# Tuning a minibinder for an SDR family oxidoreductase

Our target was an SDR family oxidoreductase from Cytophagia.

Target sequence: MKKFVVTGAAQGIGFQIAKDLLDQGHFVILNDLDFDLLVLAAKQLNEEGFVNFSVISSNAASHEFLEFLDIELNNTPGDLYGVVCNAGITTFGDFWSYQPSSLEAILEVNIKGTFFLIQKIASHLRDKKLPGSVVVISSVTGHIAHPNLAAYGMTKAALNQLVKNLVIDLSPFQIRINAVSPGATLTERTQSDSQYQNNWSEITPLGKPATVQDISEAVLFFLSEQSKHITGQALVVDGGWTSVGIPPNS

Starting minibinder: MSELEEVKKTVEELFEDMKENFKKRLKNKGLDPDDFTLSLRFKEKDGSFYFVLFFYNKKDEKK

Predicted starting complex, target first:
């Protein structure tokens, strides 16, 4: 039994990853800012027969989260092996009217929060002489332009570069670090939106948007021994969308 | 009742529900609930809180 940390885990991609790790017989520490969603997630996992988990309801970028996490790392069963840095915010905004406070918030969560979460996890692994794997959830918007997501895309591109740089610091301790960059993905918010599904199916070379399971499988690959010689990479999971241009007659 | 007291009450109710469901599943599998540890830890600091719900076989704790 290994131990994993998943942030932004109350719903969507983060929840699916946490559940798939639990299904493999691991211990999982779930974090989310939203208390009510995290309570519902814990209830659902228990109803499905999972109990080898703990939950921390707090802002993943906060100092308090890192303190609670440190306590949990030392007081729950299993050796820590990996983290999935999935907590983040998406703030759409017109470039010309984008507010300073919105920029400050997205930098705080997506950049600062991710940086110090990785530092906490990697420090624990190093101090315990444990190998590990860090997976950062980036986005296709960190690789290609998207209207009204300039700040968000900038934070995700910065995370792609952070992943490359930390190969230097983490590799001596047998800690790997990679990113997964999802494209359009069916989640609780988008699953009932037939326009969303139709629009993305038309421009996605594989013919449909990703499921949360499609993203989770890529993440679990990077958390597994099957990727033991892979570090510093960013894997786009978008059904081929960013690999092609729109044809002239589309 | 403050928002924090309501949160704590919700967490304690969740733990009791999970505990009962788990004990029922163990009995259905012919396993003794006394061979397993169930824990709730609740902590609060500066309006932030967390709780830990976990269960494991007592034999696995030292592996």
């Amino acid at each position: 039994m290994k131990k994993f940390v998943v942030t932004g885990a109350a719903q969507g991609i983060g929840f699916q990853i946490a559940k798939d790790l639990l299904d493999q017989g691991h211990f999982v520490i779930l974090n989310d800012l939203d208390f009510d969603l995290l309570v519902l997630a814990a209830k659902q996992l228990n109803e499905e027969g999972f109990v080898n988990f703990s939950v921390i309801s707090s802002n993943a970028a906060s100092h308090e989260f890192l303190e609670f996490l440190d306590i949990e790392l030392n007081n729950t069963p299993g050796d820590l092996y990996g983290v999935v840095c999935n907590a983040g915010i998406t703030t759409f905004g017109d470039f010309w009217s984008y507010q300073p406070s919105s920029l400050e918030a997205i930098l705080e969560v997506n950049i600062k929060g991710t940086f110090f979460l990785i530092q906490k996890i990697a420090s624990h692994l190093r101090d315990k002489k444990l190998p590990g794997s860090v997976v950062v959830i980036s986005s296709v918007t960190g690789h290609i332009a998207h209207p009204n997501l300039a700040a968000y895309g900038m934070t995700k591109a910065a995370l792609n570069q952070l992943v490359k740089n930390l190969v230097i610091d983490l590799s001596p301790f047998q800690i790997r670090i990679n990113a997964v960059s999802p494209g359009a993905t069916l989640t609780e918010r988008t699953q009932s939106d037939s326009q969303y599904q139709n629009n993305w199916s038309e421009i996605t070379p594989l013919g449909k948007p990703a499921t949360v399971q499609d993203i989770s499988e890529a993440v679990l690959f990077f958390l597994s021994e099957q990727s033991k010689h892979i570090t510093g990479q960013a894997l786009v999971v978008d059904g081929g969308w960013t690999s092609v241009g729109i044809p002239p007659n589309s | 009742m403050s928002e924090l007291e309501e949160v704590k009450k919700t967490v304690e109710e969740l733990f009791e529900d999970m505990k009962e469901n788990f004990k029922k599943r163990l009995k259905n599998k012919g396993l003794d609930p006394d061979d397993f540890t169930l824990s709730l830890r609740f902590k609060e600091k500066d309006g932030s809180f967390y709780f830990v719900l976990f269960f494991y076989n007592k034999k696995d704790e030292k592996k």

Every structure and binding outcome here was computed, not measured.

## 1. M18I and F54T

We begin with two replacements in the binder. M18, in the first helix, lay against target N46 and F53, while F54, in the second strand, touched target F27. The mutant was predicted to strengthen binding and became the current lead.

The binder shifted on the target, with I18 meeting target A42 and N46, and T54 meeting target S54. Smaller side chains may have let it settle more comfortably, though neither replacement can take the credit alone.

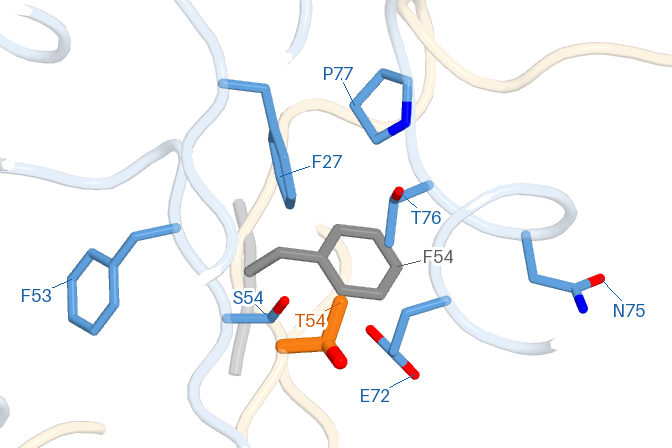
Binder F54T near target F27, F53 and S54, with the old side chain gray, the new one orange and target residues blue. Each close-up shows one of several predicted models, with close polar atoms joined by dashes; the text counts only contacts that most of the models share.

## 2. L53M

Binder L53, in the second strand, touched target V55 and shared a backbone hydrogen bond with it. Predicted affinity increased greatly with methionine, and we carried this mutant forward.

M53 kept those same contacts, so they don't explain the gain. Elsewhere, binder I18 reached target K43, and both I18 and F22 gained contacts with target N46. Perhaps the flexible, unbranched methionine let the helix sit closer.

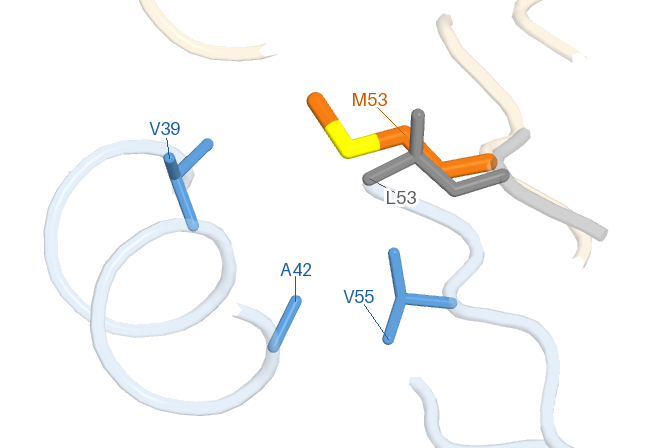
Binder L53M with target V39, A42 and V55.

## 3. M53W and Y56M

Next, M53 beside target V55 became tryptophan, while binder Y56, which rested on target F27, N52 and P77, became methionine. The pair was predicted to weaken binding severely, and the current lead stood.

No reliable bound arrangement emerged. Tryptophan may have been too bulky, or the ring at 56 may have been missed.

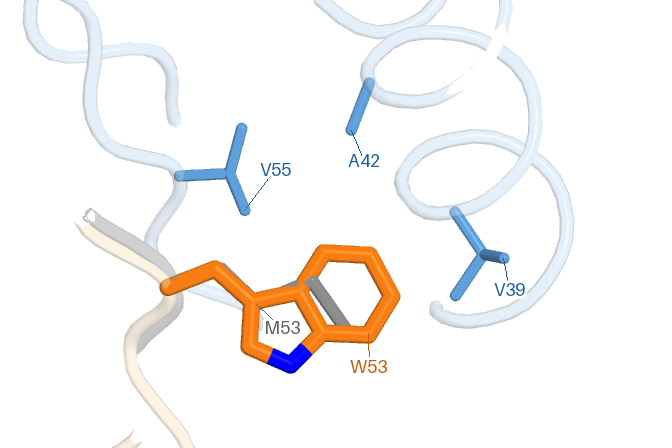
Binder M53W with target V39, A42 and V55.

## 4. R25L and Y50F

Binder R25, in the first helix, only grazed target N46 and E47. Y50, in the second strand, lay against target S58, E64 and F68. Predicted affinity hardly moved, so we kept the current lead.

L25 touched target G49, and F50 retained the tyrosine's partners, suggesting that the hydroxyl contributed little.

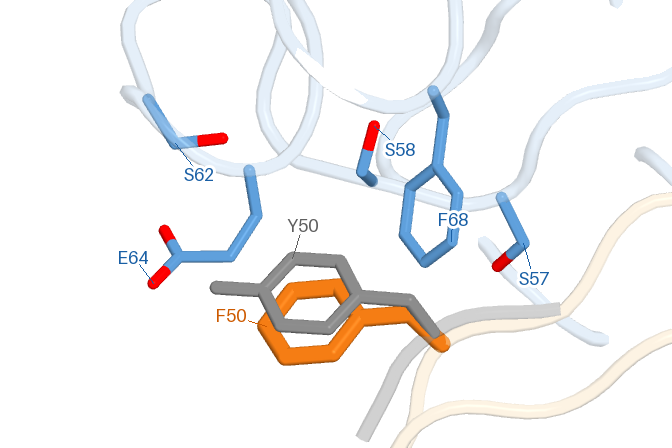
Binder Y50F with target S58, E64 and F68.

## 5. F22M and Y56F

Here binder F22, in the first helix, started against target N46 and V51, and Y56 against target F27, N52 and P77. These replacements were predicted to strengthen binding, and the mutant took over as the current lead.

M22 stayed on target N46, while F56 touched target F27, T76 and P77. A plain ring may suit that largely nonpolar patch, although the gain could equally have come from M22.

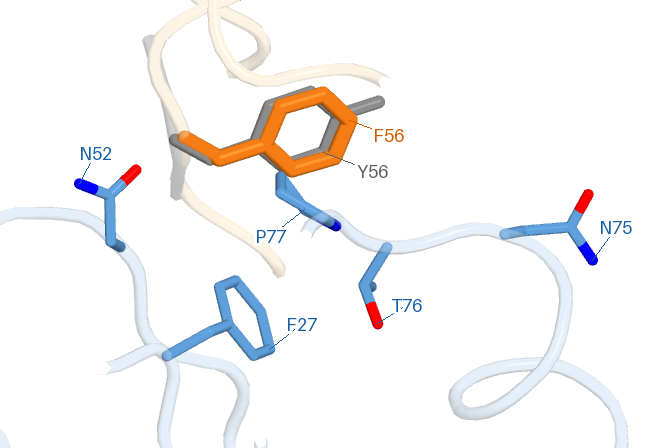
Binder Y56F with target F27, N52, T76 and P77.

## 6. K63R

The binder's terminal residue, K63, had no lasting contact with the target. Arginine left predicted affinity essentially unchanged and was not kept.

R63 found no consistent partner either, so exchanging positive charges here probably mattered little.

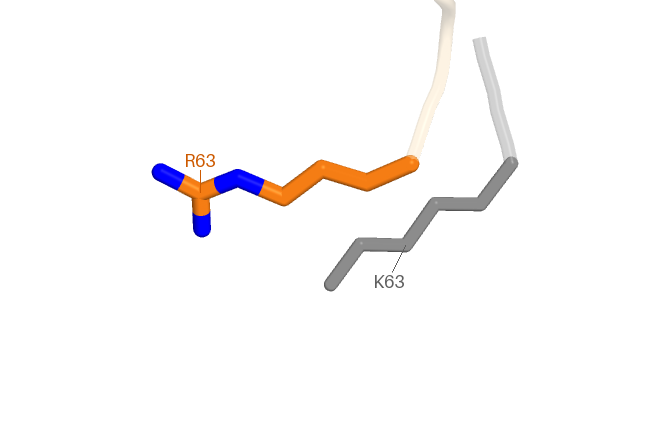
Binder K63R, with no target residue close enough to draw.

## 7. F55K and E61Q

Binder F55, in the second strand, leaned on target F53 and hydrogen-bonded to its backbone. E61, in the second helix, just brushed target P77. Predicted affinity decreased sharply, and we discarded the mutant.

The model could not place it with confidence. Putting a charge where an aromatic ring had packed seems the likelier cause, but neither replacement was tested alone.

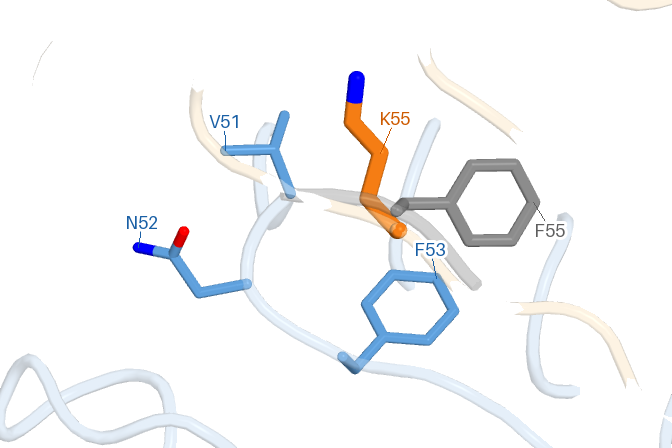
Binder F55K with target V51, N52 and F53.

## 8. V52K

Binder V52, midway along the second strand, nestled against target I56, F68 and E72. Lysine was predicted to weaken binding greatly, so valine stayed.

K52 did form a salt bridge with target E72. However, it lost target F68, and binder R41 lost its own bridge to E72. The lysine apparently displaced an existing charge pair while sacrificing hydrophobic packing.

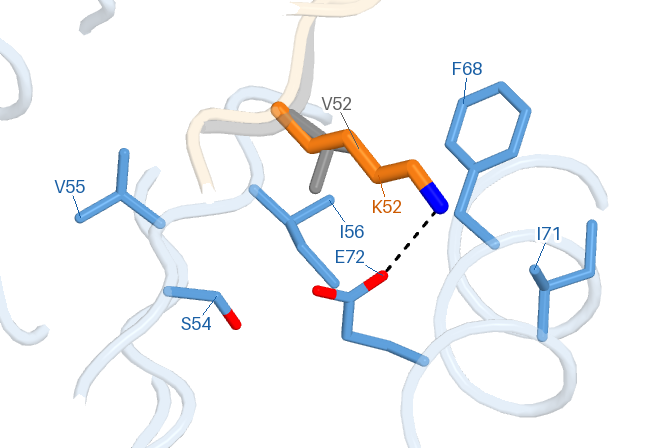
Binder V52K with target I56, F68 and E72.

## 9. Y50D and M53N

Both replacements fell in the binder's second strand, where Y50 touched target S58, E64 and F68, and M53 touched target V55 and hydrogen-bonded to it and S54. A large decrease in predicted affinity left the current lead in place.

There was no dependable pose to inspect. Aspartate may have been repelled by target E64, and asparagine would offer target V55 little nonpolar surface.

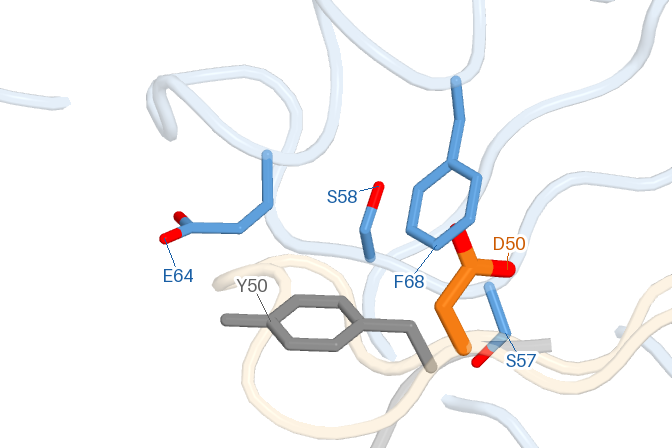
Binder Y50D overlaid on the earlier design's pose, with target S58, E64 and F68.

## 10. I18N and K45N

Binder I18 sat against target A42, K43 and N46, and K45, in the first strand, formed a salt bridge with target E64. The mutant was predicted to weaken binding substantially and was dropped.

N18 hydrogen-bonded to target N46 but lost A42 and K43, while N45 made only a hydrogen bond to target E64. Binder R25 also lost a hydrogen bond to N46. The new bonds probably could not repay the lost packing and charge pairing.

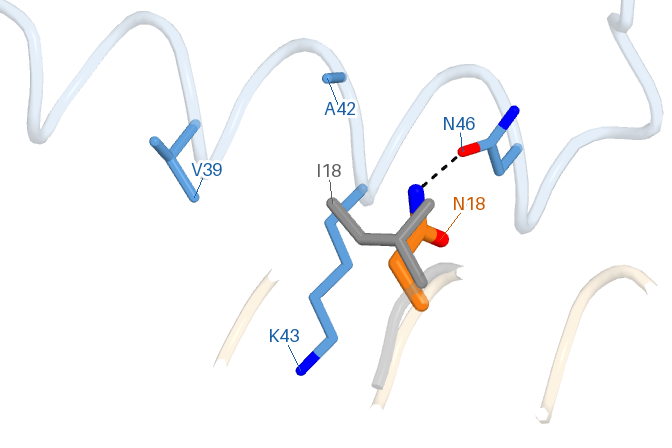
Binder I18N with target A42, K43 and N46.

## 11. V7E and F55V

Binder V7, early in the first helix, touched target F35, and F55 paired with target F53. Predicted affinity decreased steeply, and neither replacement was kept.

E7 remained against F35, putting a charge beside a hydrophobic ring. V55 touched target V51 and F53 and maintained backbone pairing, but binder I18, M22 and F56 each lost a partner. The misplaced charge, the smaller side chain at 55, or both may have been responsible.

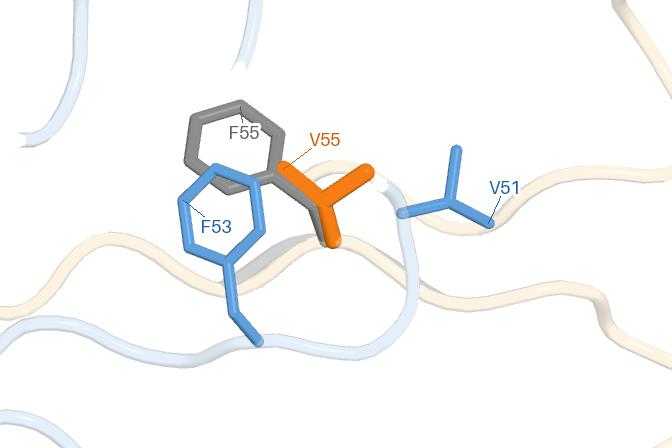
Binder F55V with target V51 and F53.

## 12. K43D

Binder K43, in the first strand, formed a salt bridge with target E67 and lay across target F68. Reversing its charge was predicted to weaken binding drastically, so the current lead remained.

No convincing complex was modelled. Aspartate would face the acidic E64 and E67 of the target, probably turning attraction into repulsion.

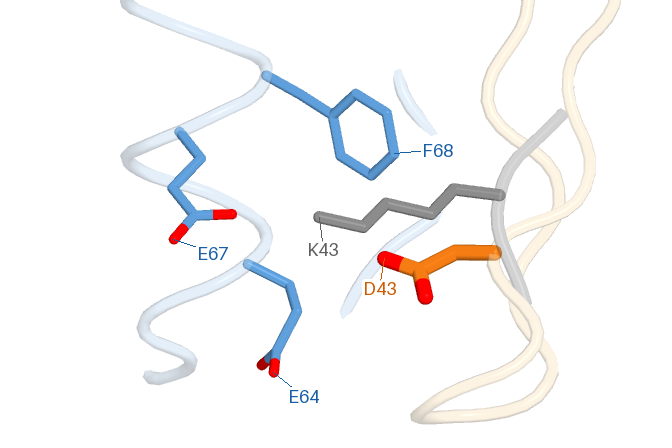
Binder K43D overlaid on the earlier design's pose, with target E64, E67 and F68.

## 13. R25F and F55Y

By now, binder R25 hydrogen-bonded to both the side chain and backbone of target N46 and touched E47 and G49. F55 still lay on target F53. Predicted affinity decreased greatly, and we set the mutant aside.

F25 retained only target G49, while Y55 touched target V51 and F53 with backbone pairing intact. Binder M22 lost target N46, and F56 lost target T76. Since R25L had been tolerated in an earlier lead, the missing arginine may not be the whole story. The bulk of F25 or the hydroxyl of Y55 could also have interfered.

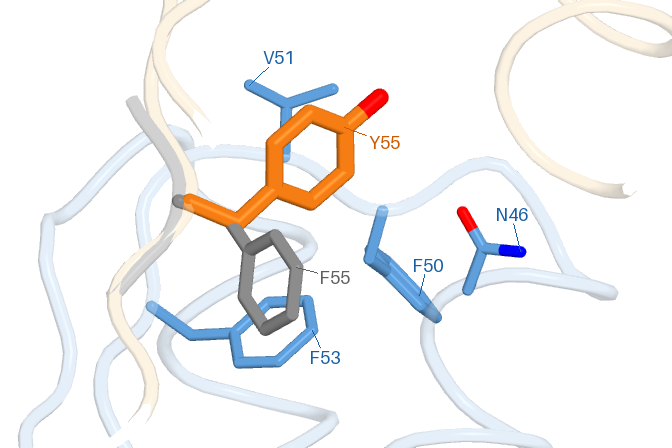
Binder F55Y with target N46, V51 and F53.

## 14. Y50V and K62L

We return to binder Y50, against target S58, E64 and F68, this time with K62, which formed a salt bridge from the second helix to target D79. Predicted affinity held about level, and the current lead was retained.

V50 kept target S58 and F68, L62 had no persistent partner, and binder K45 lost its bridge to target E64. Apparently neither those bridges nor a ring at 50 was essential.

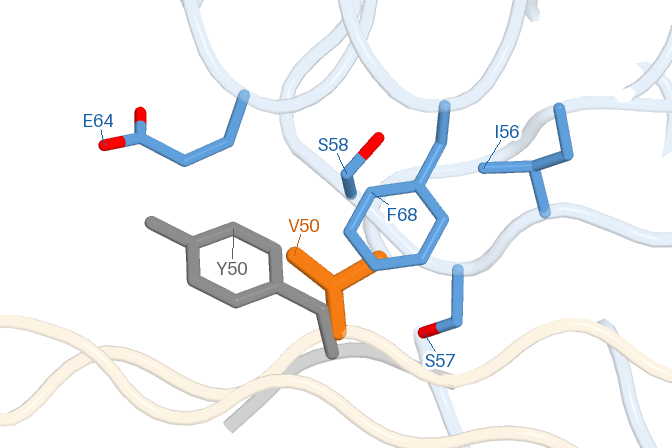
Binder Y50V with target S58, E64 and F68.

## 15. Y50H and E61L

Binder Y50, with those same partners, became histidine, and E61, which skimmed target P77, became leucine. Together they were predicted to strengthen binding, and the mutant became the current lead.

H50 hydrogen-bonded to target S58 while still touching E64 and F68. L61 settled against target T76 and P77. Either the added hydrogen bond or the added nonpolar contact could account for the gain.

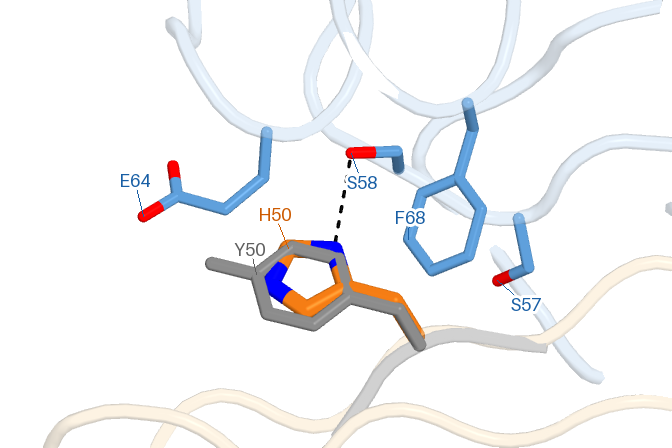
Binder Y50H with target S58, E64 and F68.

## What this target wants

That last mutant was the best overall, carrying M18I, F22M, Y50H, L53M, F54T, Y56F and E61L. Its modelled interface was confident, and its predicted affinity far exceeded that of the starting design.

Final sequence: MSELEEVKKTVEELFEDIKENMKKRLKNKGLDPDDFTLSLRFKEKDGSFHFVMTFFNKKDLKK

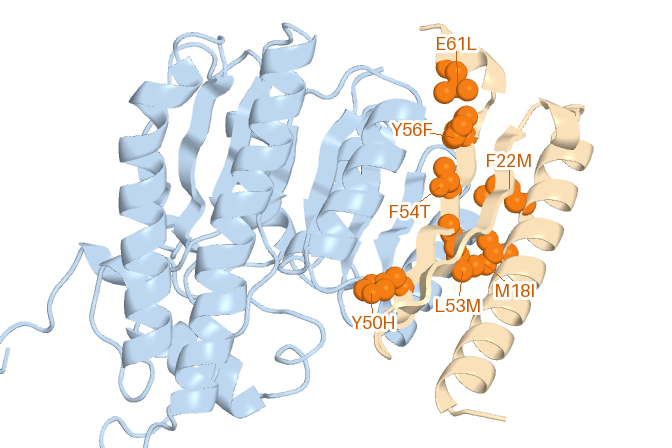
The final complex, with the target pale blue, the binder pale orange and side chains that differ from the start as orange spheres.

The predictions favor a binder strand, F51 to F56, that pairs its backbone with target V51 to S57. Its side chains were mostly hydrophobic: F51 against target F35 and V39, V52 against target I56 and F68, M53 against target V55, and F55 against target F53. Binder T54 added hydrogen bonds to target S54 and E72. At one end, binder F56 and L61 covered target T76 and P77. At the other, position 50 tolerated several uncharged residues, with histidine offering a hydrogen bond to target S58.

Along the binder's first helix, the models favor nonpolar V7, L14, I18 and M22 facing the target from F35 to V51, with N21 and R25 hydrogen-bonding to target N46. They also favor positive charge opposite the target's acidic helix, especially binder K43 at E67 and probably R41 at E72.

The clearest things to avoid are aspartate at binder 43 and lysine at 52. Mutants that altered F55, put tryptophan or asparagine at 53, or placed polar residues at 7 or 18 were also predicted to bind much more weakly, although each carried a second replacement that may share the blame.